The target was a bacterial DUF1834 domain-containing protein.

Target sequence: MATFSWTAVEDAVLAALEARVGPLIQTLKTYQGDWLEDLQRQGWRLPAVLLLLERSRAEQMTARSFDVILDFRLLVVVRQLRGEEAGRREEGGVYQILAEIREALWNQDLGLDILPLGLIQEEPLLNTQEFTVYAADYRTGAVQNI

Starting minibinder: MALTEEDREIIARKLEDFKFVLSLSPTLDEVIRLIKAGDDDRAIELLEEIVRDNSNQPTIRRRAEEFLELFKEKAAQ

This is the structural model for those sequences.
Amino acid sequence: MATFSWTAVEDAVLAALEARVGPLIQTLKTYQGDWLEDLQRQGWRLPAVLLLLERSRAEQMTARSFDVILDFRLLVVVRQLRGEEAGRREEGGVYQILAEIREALWNQDLGLDILPLGLIQEEPLLNTQEFTVYAADYRTGAVQNI
Amino acid sequence: MALTEEDREIIARKLEDFKFVLSLSPTLDEVIRLIKAGDDDRAIELLEEIVRDNSNQPTIRRRAEEFLELFKEKAAQ
């Protein structure tokens, strides 16, 4: 009877990202809170990738089973050193980091009894004189027997 | 095997939540289309293919088996 664990999923995601994205970033961690406020207070060494648990939901499928769907978000935070375009496009910029995240996570089960991860969306969240922030949203799921 | 229109919409909606699995998305799109068109036998055949084709990915297999079981439960009511 396979049961997914939030901790197991978080640990597997962080491990996959460390192996693939670690050379490009200074901070890789789970996060909960007001990231915009914390970013303005200089809370992290950049570039950073922050893993946020967005939501989990369970829905009954049959008399004996539930589906669990897990959505999580990765915030990719890069300091603007040479203008907004360079912060996105150059080596160590947001686009390269997003591409390496895809290589690590998209269509991977990370060695767990979960559905292979799906990429839901990637979107800009913030682009100021000092920072570029993108989100990468991923989904997975598990079957919970009862 | 007489599913109601409400049952079909429930099953289709749950299949939409499964489509994020990249390798399955085209097949699941077709399953959804067949259910909405009332071609349940063909939809069941495609779900059975997913079970056979993914024997080495137990979570995909189990999720597809859930849909097959859901068909049976709804048809029995």

All structures and binding effects described here came from computation rather than measurement.

The first candidate, Glu66Asp in the binder's fourth helix, was predicted to impair binding. The glutamate had lain against the target's Met61, Ser65 and Val143 and hydrogen-bonded to Ser65, although it sat near the like charge of target Asp67. Aspartate kept only Met61, apparently retaining the charge without the reach that compensated for it.

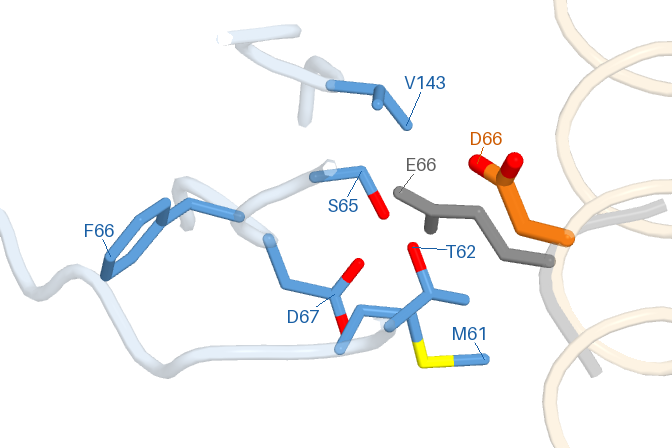
Glu66Asp near target Met61, Ser65, Asp67 and Val143, with the old side chain gray, the new one orange and target residues blue. These views use one predicted model apiece and draw its polar contacts as dashes; the text follows the consensus of the predictions, so the two can differ.

Lys14Tyr with Arg62Leu was predicted to diminish binding sharply. Lys14, in the first helix, had formed a salt bridge with target Glu59 and a hydrogen bond to the Gln60 backbone, while Arg62 had rested against target Val143. Both positive charges were gone, but no reliable complex emerged to show which change mattered.

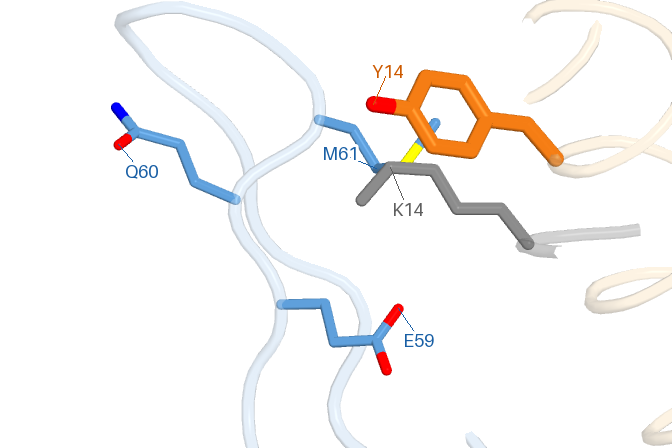
Lys14Tyr beside target Glu59, Gln60 and Met61.

A candidate combining Asp17Glu, Glu69Gly and Glu73Gln was expected to be a weaker binder. Glu17 preserved the salt bridge to target Arg57. In the fourth helix, however, positions 69 and 73 let go of target Thr62, and 73 lost its hydrogen bond to the Ala63 backbone. Those losses, or glycine loosening the helix, were plausible causes.

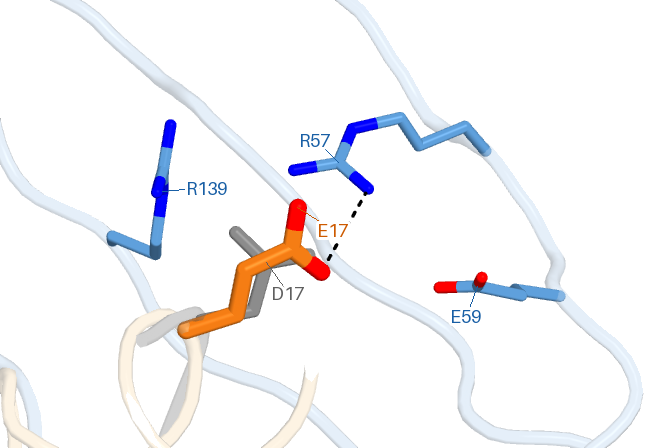
Asp17Glu with target Arg57, Glu59 and Arg139.

On its own, Arg62Lys was predicted to impair binding. Lysine traded contact with target Val143 for a salt bridge to Asp113, while the binder's Gln57 and Thr59 lost hydrogen bonds to the target loop spanning Asp109 to Ile114. The new ion pair seemingly did not repay that disturbance.

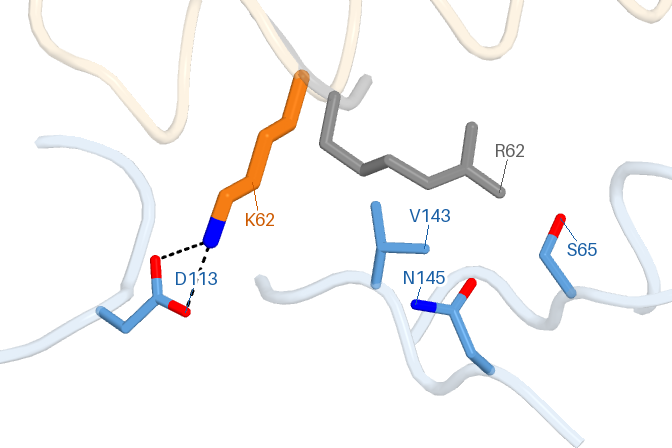
Arg62Lys near target Asp113 and Val143.

Pairing Asp17Gly with Glu73Arg gave what was expected to be a much weaker binder. Glycine removed the partner for target Arg57, and arginine reversed the charge beside target Thr62 and Ala63. The binder could not be placed with confidence, so the effects stayed unresolved.

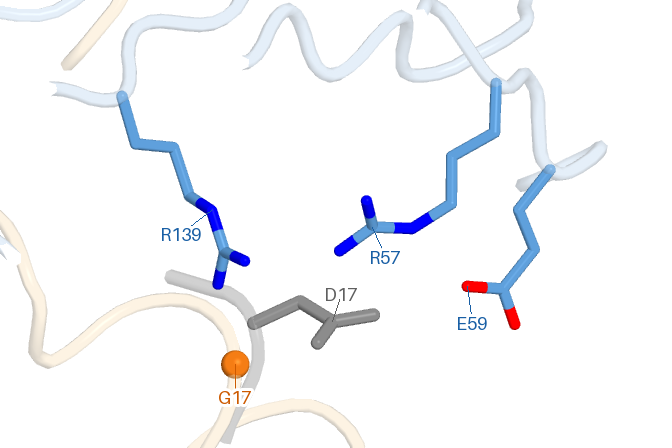
Asp17Gly with target Arg57, Glu59 and Arg139.

Ile60Leu and Leu70Phe, both in the fourth helix, were together predicted to impair binding severely. Ile60 had sat against target Pro116, and Leu70 had only grazed target Met61 and Thr62. Both replacements were hydrophobic, suggesting a problem of shape, though the modelled complex was too uncertain to locate it.

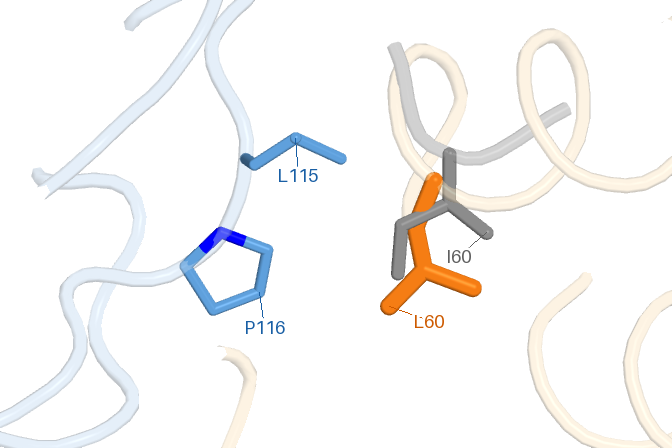
Ile60Leu beside target Leu115 and Pro116.

Ser23Asp, in the second helix, was predicted to improve binding. Serine had hardly reached target Asn107, whereas aspartate hydrogen-bonded to it. A carboxylate is a good acceptor for an asparagine amide, which probably explained the gain. This candidate became the running best.

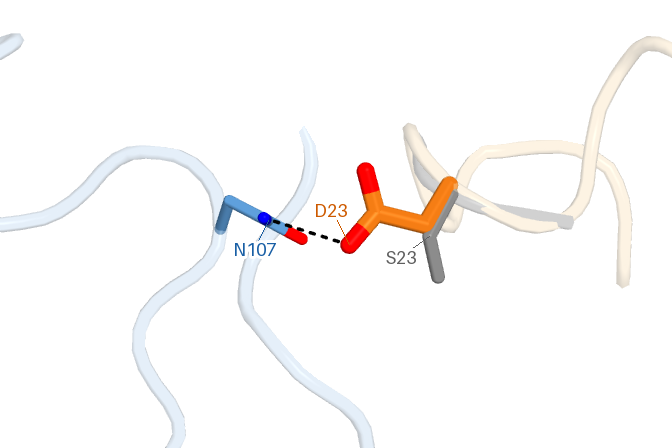
Ser23Asp next to target Asn107.

Asp17Gly and Ile60Leu returned alongside Glu69Gln, and the combination was predicted to diminish binding greatly. The original residues had met target Arg57, Pro116 and Thr62, respectively. Again no trustworthy arrangement was found, which added suspicion to the repeated changes without isolating either.

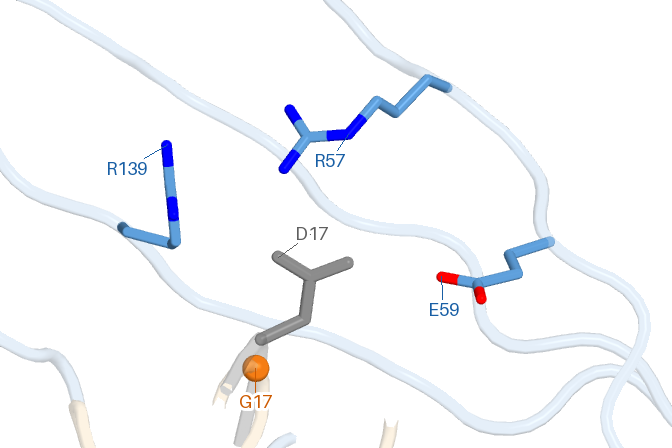
Asp17Gly near target Arg57, Glu59 and Arg139.

Arg61Gln was predicted to leave binding essentially unchanged. Neither side chain at this fourth-helix position made lasting contact with the target, so there was little to gain or lose. The running best kept its arginine.

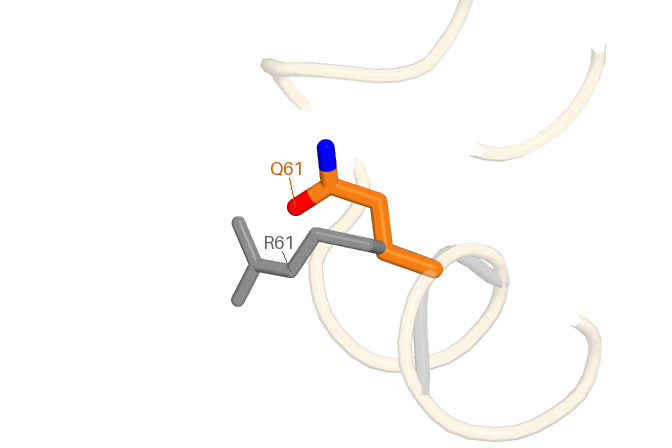
Arg61Gln, with no target residue close enough to draw.

With Phe67Tyr and Glu69Gln, the design was expected to be a far weaker binder. Tyr67 still met target Met61 and Gln69 still met Thr62, while the binder's Arg62 shifted from target Val143 to Asp113. These contacts did not explain so large a drop; an awkwardly buried tyrosine hydroxyl was one possibility.

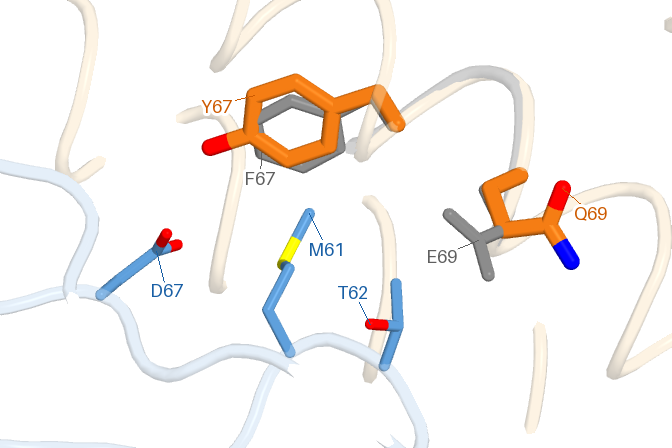
Phe67Tyr and Glu69Gln with target Met61, Thr62 and Asp67.

Leu22Lys, Thr59Ala and Arg63Lys together were predicted to boost binding. Lys22 lay against target Trp106 and Asn107 as leucine had, presumably through its aliphatic stem. Ala59 gave up threonine's hydrogen bond to target Ile114 but stayed against Ile114 and Leu115, and Lys63 kept the salt bridge to target Asp67 while touching Val143. The binder's Arg62 also paired with target Asp113, although Arg13 and Asp17 in the first helix lost their salt bridges. No single change could be credited, and all three entered the running best.

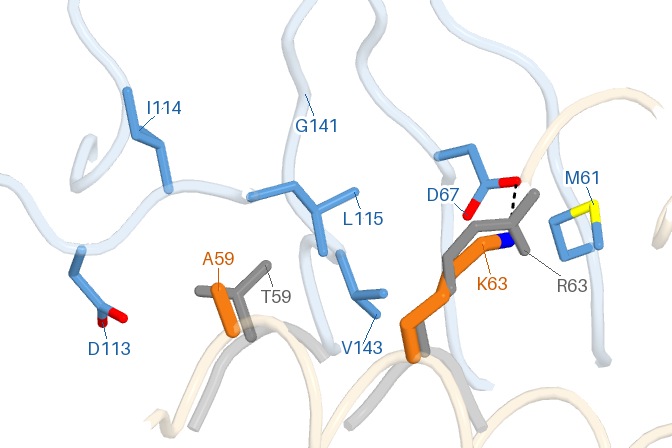
Thr59Ala and Arg63Lys among target Asp67, Ile114, Leu115 and Val143.

The candidate carrying Lys14Arg, Lys63Arg and Glu66Gln was expected to bind about as well as the running best. Both arginines maintained the salt bridges, to target Glu59 and Asp67, and added hydrogen bonds to the target backbone. Gln66 removed the like charge near Asp67 and still bonded to target Ser65. The extra polar contacts brought no net benefit, and the changes were not retained.

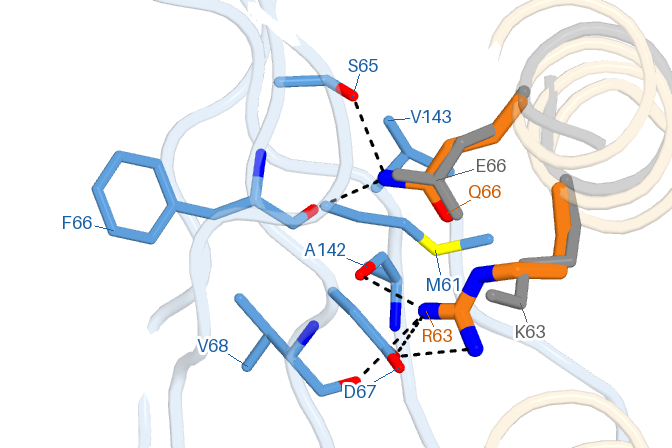
Glu66Gln and Lys63Arg near target Met61, Ser65, Asp67 and Val143.

Arg61Gln combined with Glu66Ala was predicted to improve binding. Ala66 gave up the hydrogen bond to target Ser65 but stayed against Met61 and Val143, with no charge to oppose Asp67. The binder's Asp17 also regained target Arg57. Gln61 still made no contact and had been neutral alone in an earlier background, so alanine was the likelier cause. Since the glutamine candidate had shed the same charge without gain, small size or helix stabilization may also have counted. Both changes were carried forward.

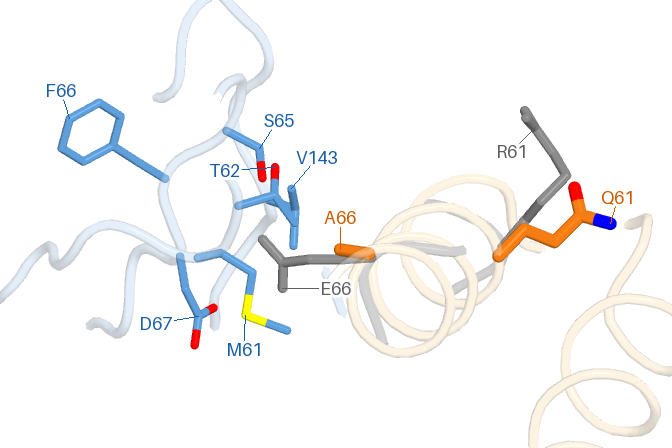
Glu66Ala and Arg61Gln with target Met61, Ser65, Asp67 and Val143.

Phe20Trp, in the loop after the first helix, was predicted to make little difference to binding. Tryptophan kept phenylalanine's contacts with target Leu115, Gly118, Arg139 and Thr140 and reached Ile69 too. But the binder's Val21 lost target Leu115 and Asp17 lost target Arg57, perhaps cancelling the benefit of the larger ring. Phenylalanine stayed.

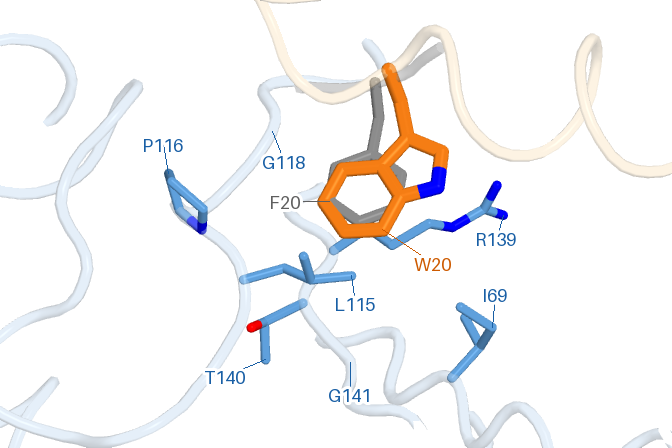
Phe20Trp among target Ile69, Leu115, Gly118, Arg139 and Thr140.

A large loss of binding was predicted for Arg13Asn, Val21Met and Glu73Met together. Arg13 paired with target Glu59 in the running best, and asparagine could not replace it. Met21 preserved valine's contacts with target Leu115 and Pro116, while Met73 kept target Thr62 but lost Ala63 and its backbone hydrogen bond. The missing polar contacts seemed the likelier explanation.

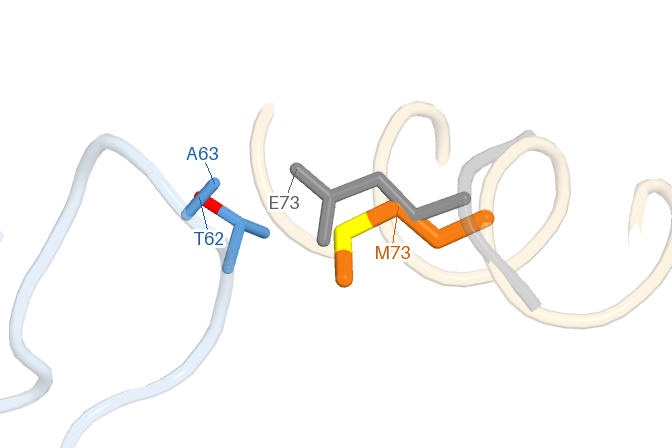
Glu73Met beside target Thr62 and Ala63.

Ala59Asp was predicted to diminish binding. Aspartate retained contact with target Ile114 and Leu115 and even hydrogen-bonded to the Ile114 backbone, but it brought a negative charge next to target Asp113. Repulsion, and the cost of desolvating a carboxylate against hydrophobic residues, probably outweighed the new bond.

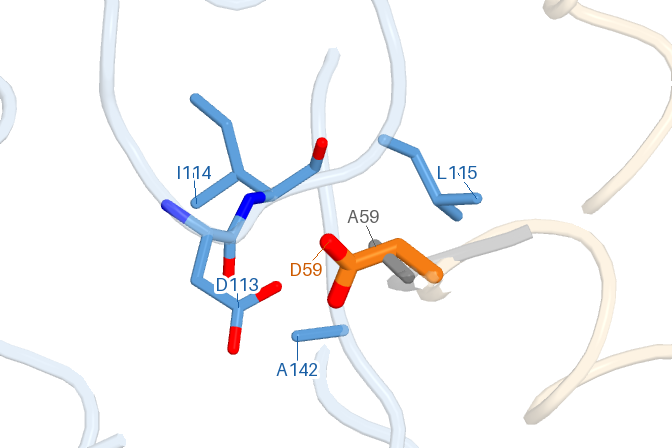
Ala59Asp with target Asp113, Ile114 and Leu115.

For Arg62His, predicted binding was about the same. Histidine lost the salt bridge to target Asp113 and only brushed that residue and Val143. As with the earlier lysine, this suggested that the ion pair was worth little. Arginine remained in the running best.

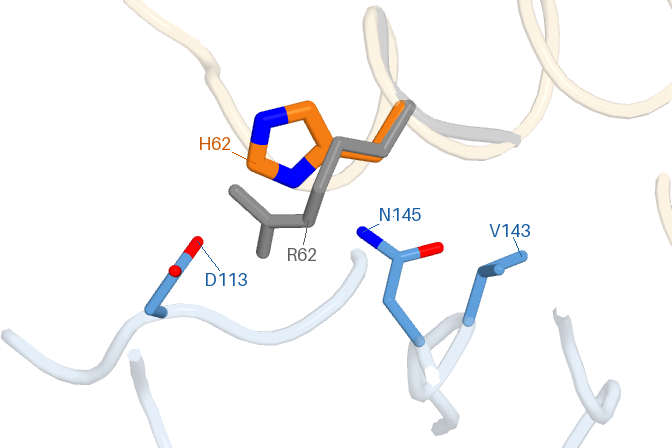
Arg62His near target Asp113 and Val143.

Arg13Phe with Ile60Phe was expected to yield a much weaker binder. Phe13 lost the salt bridge to target Glu59 and found no other partner. Phe60 touched target Leu115 as well as Pro116, but any benefit was outweighed, whether by the lost charge or by the ring's own bulk.

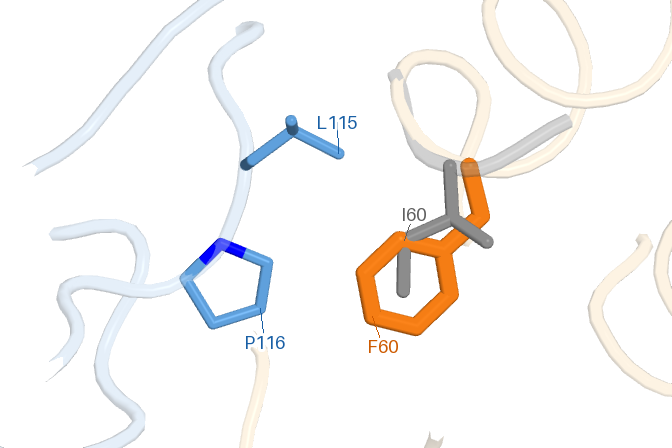
Ile60Phe against target Leu115 and Pro116.

Lys63His and Ala66Tyr were together predicted to impair binding markedly. Histidine replaced the salt bridge to target Asp67 with a hydrogen bond. Tyrosine spread onto target Thr62 and Ser65 and bonded to Asn145, while the binder's Glu73 lost some contact with target Ala63. A weakened charge pairing or crowding by the ring could each have been responsible.

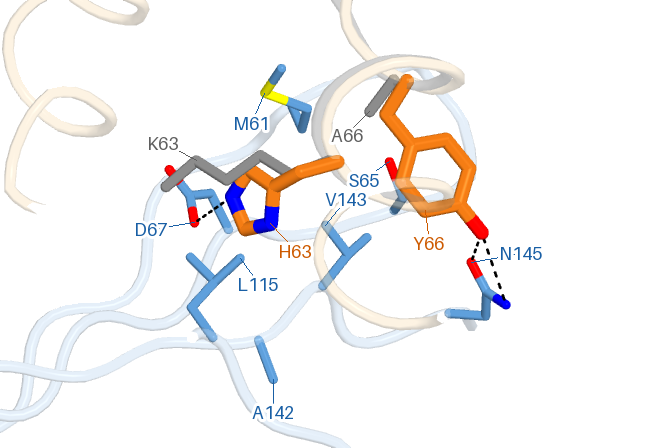
Ala66Tyr and Lys63His near target Met61, Ser65, Asp67, Val143 and Asn145.

The best design overall thus carried Leu22Lys, Ser23Asp, Thr59Ala, Arg61Gln, Arg63Lys and Glu66Ala. It was expected to be a far stronger binder than the start, and its interface was modelled with confidence.

Final minibinder: MALTEEDREIIARKLEDFKFVKDLSPTLDEVIRLIKAGDDDRAIELLEEIVRDNSNQPAIQRKAEAFLELFKEKAAQ

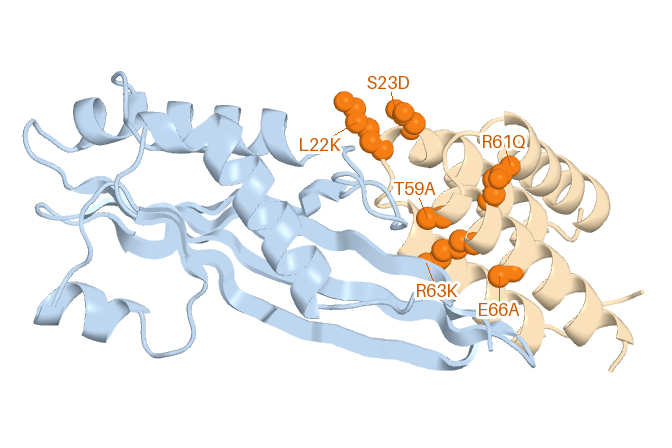
The whole final complex, with the target pale blue, the binder pale orange and the side chains that differ from the start as orange spheres.

The predictions favored a binder that covered the hydrophobic patches on this target's strands and loops and matched the charges around them. The binder's Phe18, Phe20, Val21, Ala59 and Ile60 covered target Leu115 and Pro116, while Ala66, Phe67 and Leu70 met target Met61. The preferred polar partners were positive residues at binder positions 13 and 14 for target Glu59, lysine or arginine at 63 for target Asp67, an acid at 17 for target Arg57 and Arg139, aspartate at 23 for target Asn107, and glutamates at 69 and 73 beside target Thr62 and Ala63. Aspartate at 23 was the only gain shown by a lone change; most other preferences rested on combinations.

Small, uncharged side chains were favored at binder positions 59 and 66, where aspartate, with acidic target residues nearby, was predicted to diminish binding. Tryptophan at 20, glutamine at 61 and histidine at 62 were tolerated, but lysine at 62 was disfavored. The predictions also argued against combinations that stripped the first helix of its charged partners, replaced Ile60 or put larger aromatic rings at 66, 67 or 70. Extra contacts did not by themselves mean better predicted binding.